We begin with a nanobody and its target, a TfoX N-terminal domain-containing protein from Eubacteriales. Every structure and binding change you will meet is a computational prediction, with nothing observed experimentally.

Here is the target: MGYPEDGVVQTWLDALQGLNVRVKKMFGCYCLYCDNQPVGWLHEGVLSLREVGLTYLPDHLKRPSPGDSIQEIPIPLDDCHCLWLPQAVQDTADRRKEQGKGPHERKSRG

And here is the starting binder: QVQLVESGGGLVQPGGSLRLSCAASGFILEYDVMTWVRQAPGKGPEWIAVILGSFATGRTDSTKGRFTISRDNAKNTLYLQMTSLKPEDTALYYCAKDDGSGSEFSFDYRGPGTQVTVSS

The predicted pose of the binder on its target:
Amino acid sequence: MGYPEDGVVQTWLDALQGLNVRVKKMFGCYCLYCDNQPVGWLHEGVLSLREVGLTYLPDHLKRPSPGDSIQEIPIPLDDCHCLWLPQAVQDTADRRKEQGKGPHERKSRG
Amino acid sequence: QVQLVESGGGLVQPGGSLRLSCAASGFILEYDVMTWVRQAPGKGPEWIAVILGSFATGRTDSTKGRFTISRDNAKNTLYLQMTSLKPEDTALYYCAKDDGSGSEFSFDYRGPGTQVTVSS
């Protein structure tokens, strides 16, 4: 284990090892990608997962207020082994991909 | 079509300040990983700052916290606030959308850049 931030990043990656994930280090944080979609970032032990409207996340997580622009859900390191986490990361990637490519929405954009 | 257009560069004396802008069209900056990169004559590219959703950070080794990235979501515009400029900051500065490949300096889109020249 290098310095603490690198070891913490590896802990998150180990918890997600069943997924197509990787990180890109960017000056004091790691951008987390799943299926080549930027799903959030890792900084100081916290995974800040992009808010995409998942309904099954536990109540202790601090969710953005309704009506806010796109925001993140901070997930503490203590939750890295929770059973819902890999699904949340994968679903975030899937929804980001659909939002960026939405064929139904794209037909109205011209 | 995606377009990134930088502005705000120019000639400035050492110790001065500049604010670079990167106006984006064709995608929503807030949804993607955006970065500022600089390239000085005869040198390779250097990542300067990155913004990821609500998280923004800049390089502390070469710029010592003198540069701050920010974003105005209503204008879909990225900024780089540069202070205490030094001659070694002279470079072409461009903004870029990271492409998710994980490769260094691999971008879906980048702008043509704006020149910053720090000289007395």

Numbering runs sequentially along each chain. The binder's Trp47, Val50, Thr57 and Arg59 gather around the target's Met26 and Phe27. In the second binding loop, CDR2, Leu52 and Phe55 lie against target Trp41, while Ser54 hydrogen-bonds to target Glu72. CDR3 meets the target's Arg22 and Lys24, and in CDR1, Asp32 pairs with target Arg96.

Each design makes swaps in the best binder so far, which we call the reference. For now, that is the starting nanobody.

## Design 1: Leu52 and Phe55

Taken together, methionine in place of Leu52 and isoleucine in place of Phe55 appear neutral for predicted binding. Both still touch target Trp41. Methionine also reaches the target's Cys31, Pro38 and Gly40, while isoleucine lets go of its Cys29, so gains and losses may cancel.

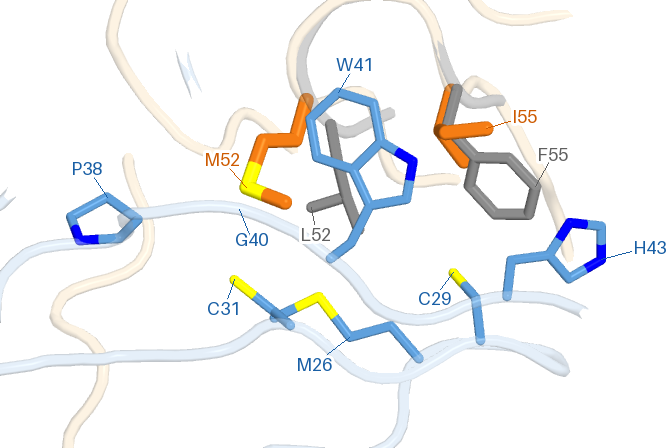
Methionine in place of Leu52 and isoleucine in place of Phe55, with old side chains gray, new ones orange, and target residues, including Trp41, blue. The close-ups each come from a single predicted structure, whose polar contacts are dashed; the discussion ignores those that don't recur across predictions.

## Design 2: Ser103

Against the reference, isoleucine in place of Ser103 is predicted to be equivalent. Serine's backbone hydrogen bond with target Lys24 gives way to a glancing contact, suggesting that this bond is dispensable.

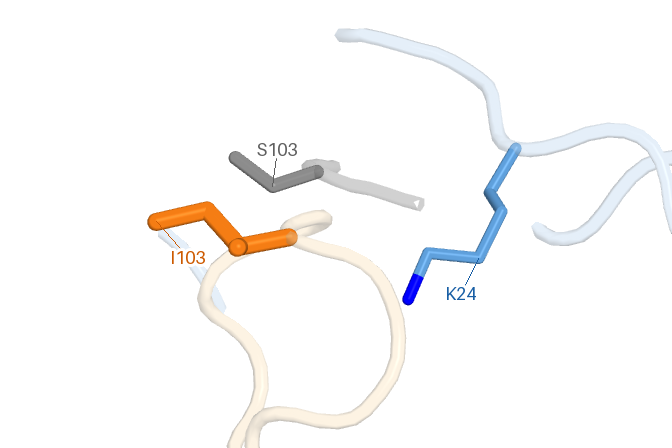
Isoleucine in place of Ser103, with target Lys24.

## Design 3: Glu30 and Ser103

The predicted outcome of aspartate in place of both Glu30 and Ser103 is no real change in binding. Position 30, previously without a stable partner, gains a salt bridge and backbone hydrogen bond with target Arg50, and position 103 keeps its bond to target Lys24. The contacts don't explain why nothing improves.

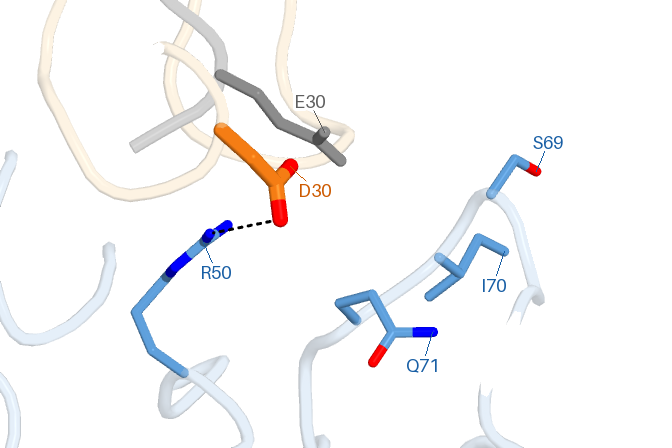
Aspartate in place of Glu30, with target Arg50 and Gln71.

## Design 4: Leu52 and Ser54

With arginine in place of Leu52 and glutamate in place of Ser54, predicted binding strength shrinks sharply. There is no reliable structure to inspect. Plausibly, arginine's charge is unwelcome where leucine meets target Trp41, and glutamate repels target Glu72, serine's former partner.

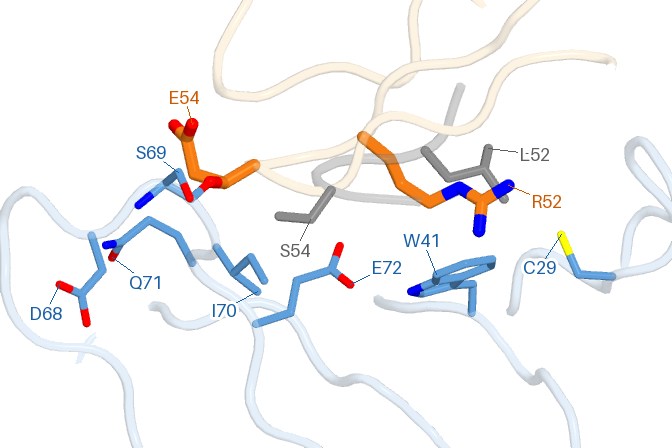
Arginine in place of Leu52 and glutamate in place of Ser54, with target Trp41 and Glu72.

## Design 5: Asp98 and Gly102

Arginine in place of Asp98, with tryptophan in place of Gly102, seems to diminish predicted affinity. The new arrangement is uncertain, but we give up aspartate's salt bridge to target Lys24 and its hydrogen bond to target Tyr33. Charge reversal could be the trouble, as could bulk where glycine only grazes the target.

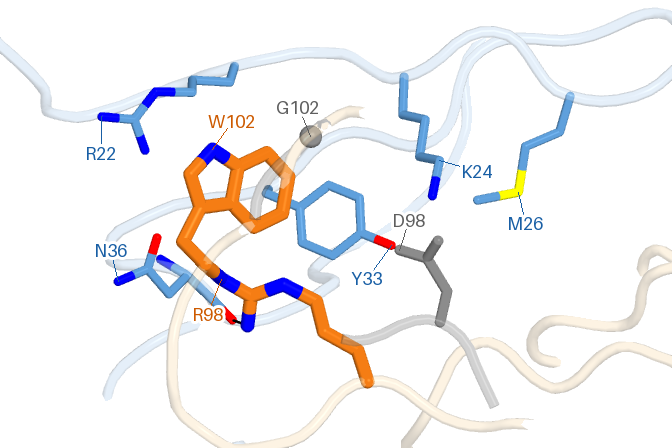
Arginine in place of Asp98 and tryptophan in place of Gly102, with target Arg22, Lys24 and Tyr33.

## Design 6: Ser54 and Ser103

As a pair, arginine in place of Ser54 and glutamate in place of Ser103 appear to disfavor binding in the model. The serines hydrogen-bond to target Glu72 and Lys24, respectively. Their replacements look complementary in charge, yet cannot be placed with confidence. Perhaps they are too long.

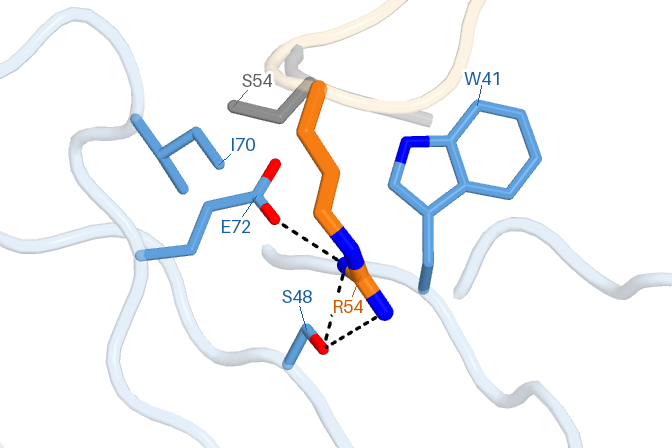
Arginine in place of Ser54, with target Ile70 and Glu72.

## Design 7: Phe55 and Ser101

Serine in place of Phe55, with arginine in place of Ser101, is predicted to match the reference. Ser55 keeps target Trp41 and trades Cys29 for a hydrogen bond to Glu72. Arg101 bonds to the target's Lys24 and Asn36, but brings positive charge against its Arg22, serine's former partner, which may offset the gains.

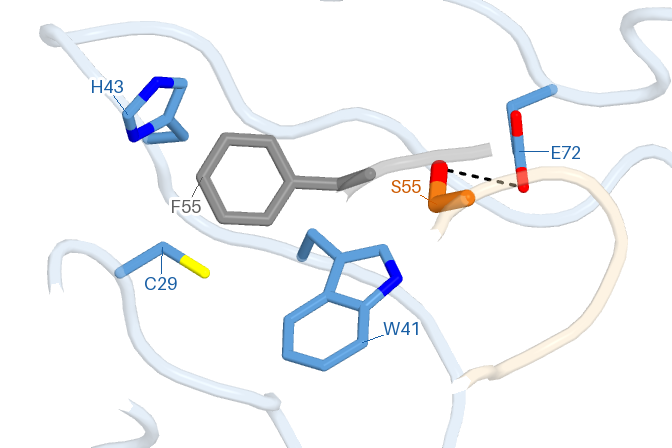
Serine in place of Phe55, with target Cys29, Trp41 and Glu72.

## Design 8: Phe55 and Gly102

The computed outcome of arginine in place of both Phe55 and Gly102 is a gain in binding. Arg55 stays on target Trp41 but loses Cys29, and Arg102 finds no lasting partner. These contacts don't explain the gain, and we cannot credit either swap alone. Both carry forward into the new reference.

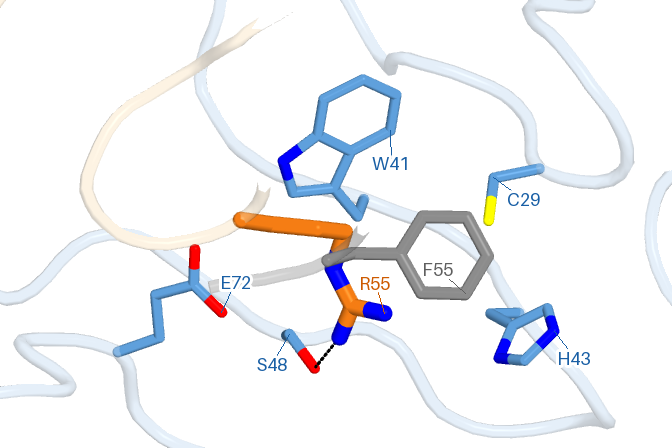
Arginine in place of Phe55, with target Trp41, His43 and Glu72.

## Design 9: Gly53 and Arg102

With glutamate in place of Gly53 and aspartate in place of Arg102, expected binding strength shrinks. Where glycine only brushes target Arg50, Glu53 forms salt bridges with it and with target Arg96. Asp102 hardly reaches the target's Arg22 and Lys24. Losing glycine's flexibility or arginine's charge may cost more than the bridges return.

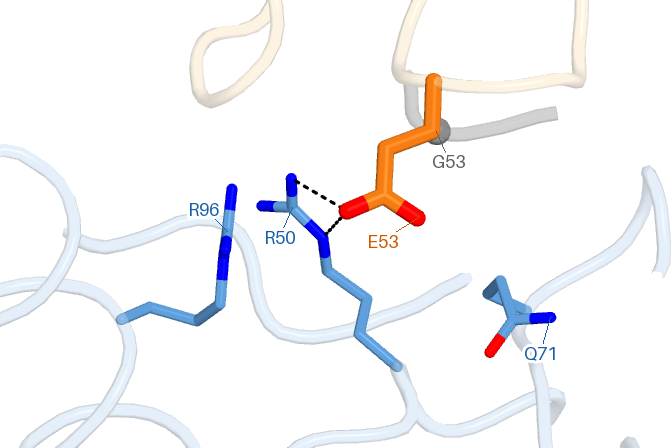
Glutamate in place of Gly53, with target Arg50 and Arg96.

## Design 10: Val50 and Tyr109

Lysine in place of Val50, with valine in place of Tyr109, seems to lower modelled affinity. Val50 sits against the target's Met26, Phe27 and Trp41. Lysine bonds to the backbone of target Lys25 but leaves Trp41, and the binder's Val33 and Trp47 lose Met26. A charge may disturb this hydrophobic cluster, though position 109, with no stable target contact either way, could matter indirectly.

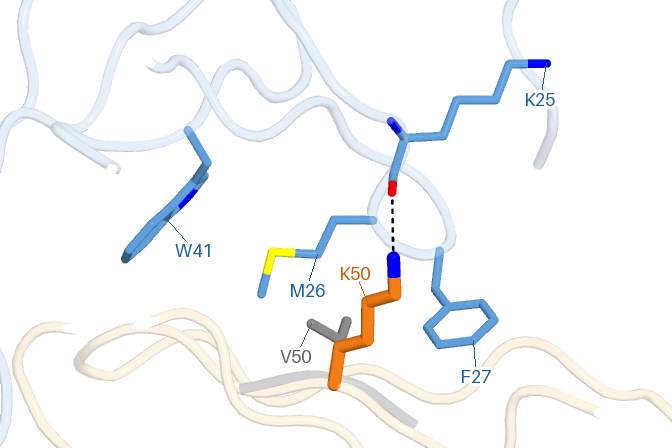
Lysine in place of Val50, with target Lys25, Met26, Phe27 and Trp41.

## Design 11: Ser101 and Arg102

Together, arginine in place of Ser101 and phenylalanine in place of Arg102 appear to weaken predicted binding. Neither old residue engages much, whereas Arg101 makes a backbone hydrogen bond with target Lys24 and Phe102 rests on target Arg22. The added contacts leave the loss unexplained.

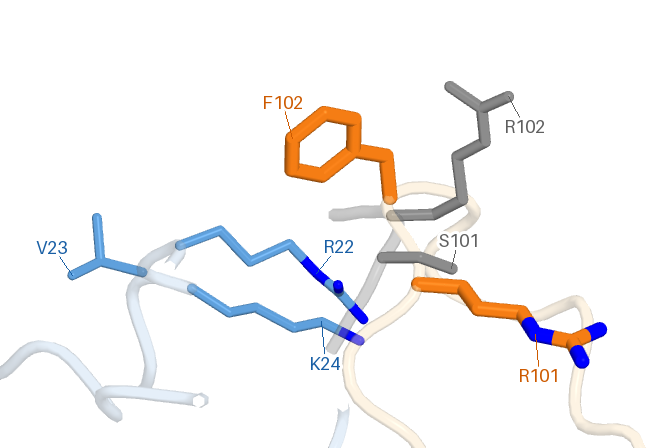
Arginine in place of Ser101 and phenylalanine in place of Arg102, with target Arg22 and Lys24.

## Design 12: Gly26

Compared with the reference, tryptophan in place of Gly26 is predicted to be worse. The ring reaches target His104, where glycine has no regular contact. Possibly CDR1 needs glycine's backbone freedom more than it needs another contact.

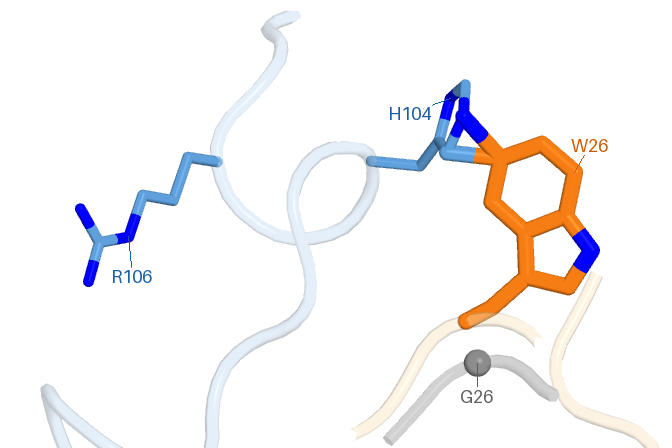
Tryptophan in place of Gly26, with target His104 and Arg106.

## Design 13: Tyr31 and Leu52

The predicted outcome of tryptophan in place of Tyr31 and isoleucine in place of Leu52 is a loss of binding. On the target, tryptophan keeps Arg96 and Gln99, drops Gly100, and adds Arg50 and Val52. Isoleucine keeps target Trp41 but exchanges Pro38 and Arg50 for Cys31. Either the larger ring or the altered branching may fit less well.

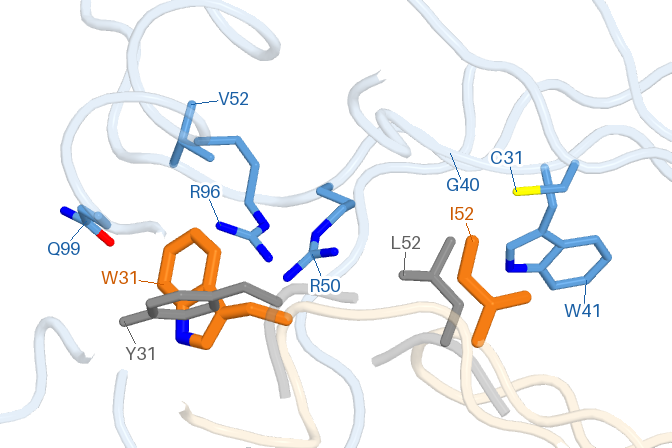
Tryptophan in place of Tyr31 and isoleucine in place of Leu52, with target Trp41, Arg50 and Arg96.

## Design 14: Arg55 and Gly58

With lysine in place of Arg55 and proline in place of Gly58, computed binding strength falls steeply. The contacts offer little explanation: lysine keeps target Trp41 and adds Cys29, while position 58 still only skims target Phe27. Proline may strain the CDR2 backbone, but this pair doesn't isolate its effect.

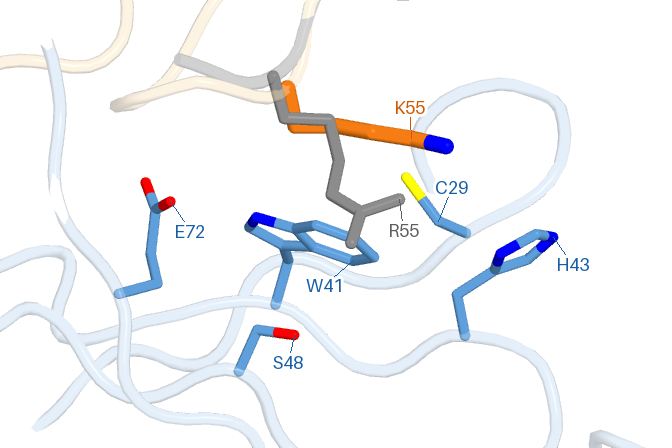
Lysine in place of Arg55, with target Cys29 and Trp41.

## Design 15: Ser54 and Asp98

Aspartate in place of Ser54, with serine in place of Asp98, seems to reduce predicted affinity. Position 54 loosens its contact with target Ile70. Position 98 loses its salt bridge to target Lys24 and most of its contact with Met26. As in design 5, removing Asp98 accompanies a loss, though again another swap could contribute.

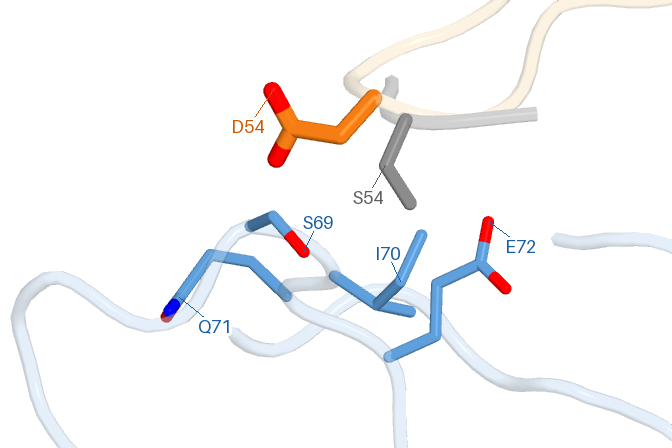
Aspartate in place of Ser54, with target Ile70 and Glu72.

## Design 16: Leu52

Taken on its own, arginine in place of Leu52 appears to strongly disfavor binding in the model. Leucine nestles against the target's Pro38, Trp41 and Arg50, and with arginine no trustworthy arrangement emerges. A largely hydrophobic site edged by positive charge probably suits arginine poorly. This swap alone could account for design 4.

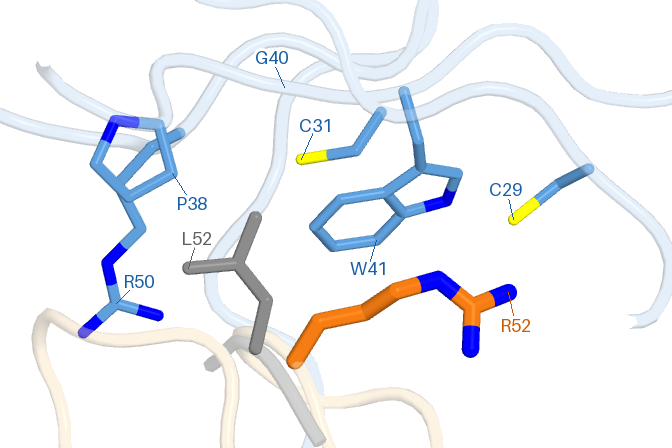
Arginine in place of Leu52, with target Pro38, Trp41 and Arg50.

## Design 17: Gly100

Against the reference, proline in place of Gly100 is predicted to be far better. The backbone hydrogen bond with target Arg22 survives, and the ring adds packing against the target's Tyr33 and Asn36. Elsewhere, the binder's Val33 and Leu52 gain target Cys31, while some contacts with target Lys24, Met26 and Phe27 lapse. Proline probably fills space while steadying CDR3 in a useful shape. This becomes the reference.

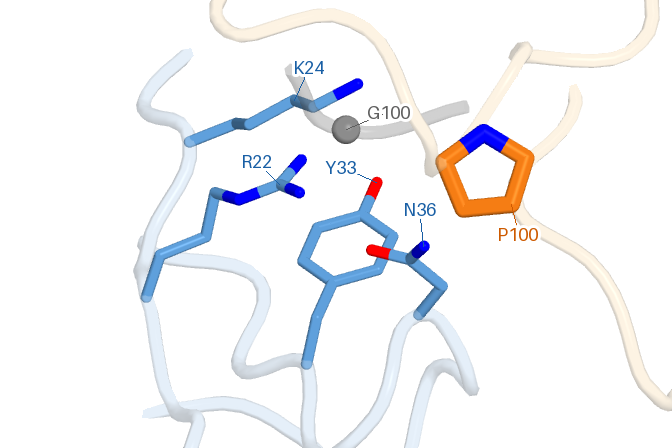
Proline in place of Gly100, with target Arg22, Tyr33 and Asn36.

## Design 18: Val33

The modelled outcome of tryptophan in place of Val33 is a loss of binding. Tryptophan keeps the target's Cys31 and Tyr33 and adds its Pro38. However, binder Leu52 loses target Gly40, and binder Glu104 loses its backbone bond with target Lys24. The larger ring may push its neighbours out of position.

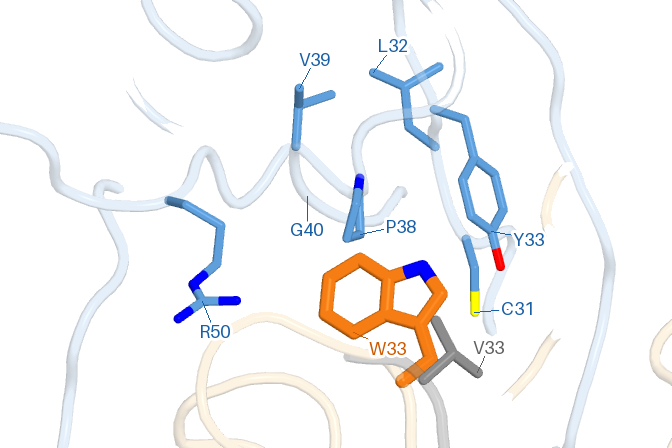
Tryptophan in place of Val33, with target Cys31, Tyr33 and Pro38.

## What this target wants

The best overall is design 17, predicted to bind far better than the start. It carries arginine in place of Phe55, proline in place of Gly100 and arginine in place of Gly102.

Here is its sequence: QVQLVESGGGLVQPGGSLRLSCAASGFILEYDVMTWVRQAPGKGPEWIAVILGSRATGRTDSTKGRFTISRDNAKNTLYLQMTSLKPEDTALYYCAKDDPSRSEFSFDYRGPGTQVTVSS

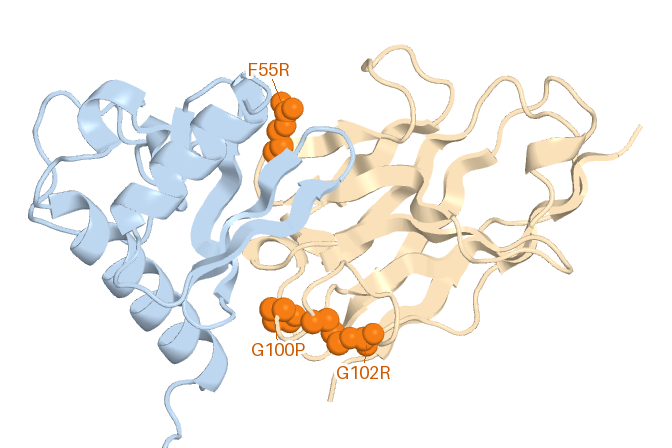
The whole final complex, with the target pale blue, the binder pale orange, and side chains that differ from the start as orange spheres.

So what do the predictions favor? At the centre, they favor hydrophobic side chains that fit. The binder's Trp47 and Val50 cover target Met26, a compact Val33 meets target Cys31 and Tyr33, and Leu52 lies against target Pro38 and Trp41. Beside them, a small, polar Ser54 bonds to target Glu72, and Arg55 rests on target Trp41 and bonds to His43.

In CDR3, they favor an acidic Asp98 facing target Lys24 and a rigid Pro100 against target Tyr33 and Asn36, the only gain traced to a single swap. In the final complex, the binder's Asp99, Arg102 and Glu104 also hold target Lys24 through backbone hydrogen bonds, with binder Phe105 packed alongside.

The predictions argue against arginine at binder position 52 and tryptophan at 26 or 33. Less certainly, since these swaps come in pairs, they discourage lysine at 50, charge at 54, proline at 58, and giving up Asp98 or Arg102. Extra contacts, even salt bridges, are no guarantee here. The predictions favor keeping the hydrophobic centre intact and fitting CDR3 closely to the target.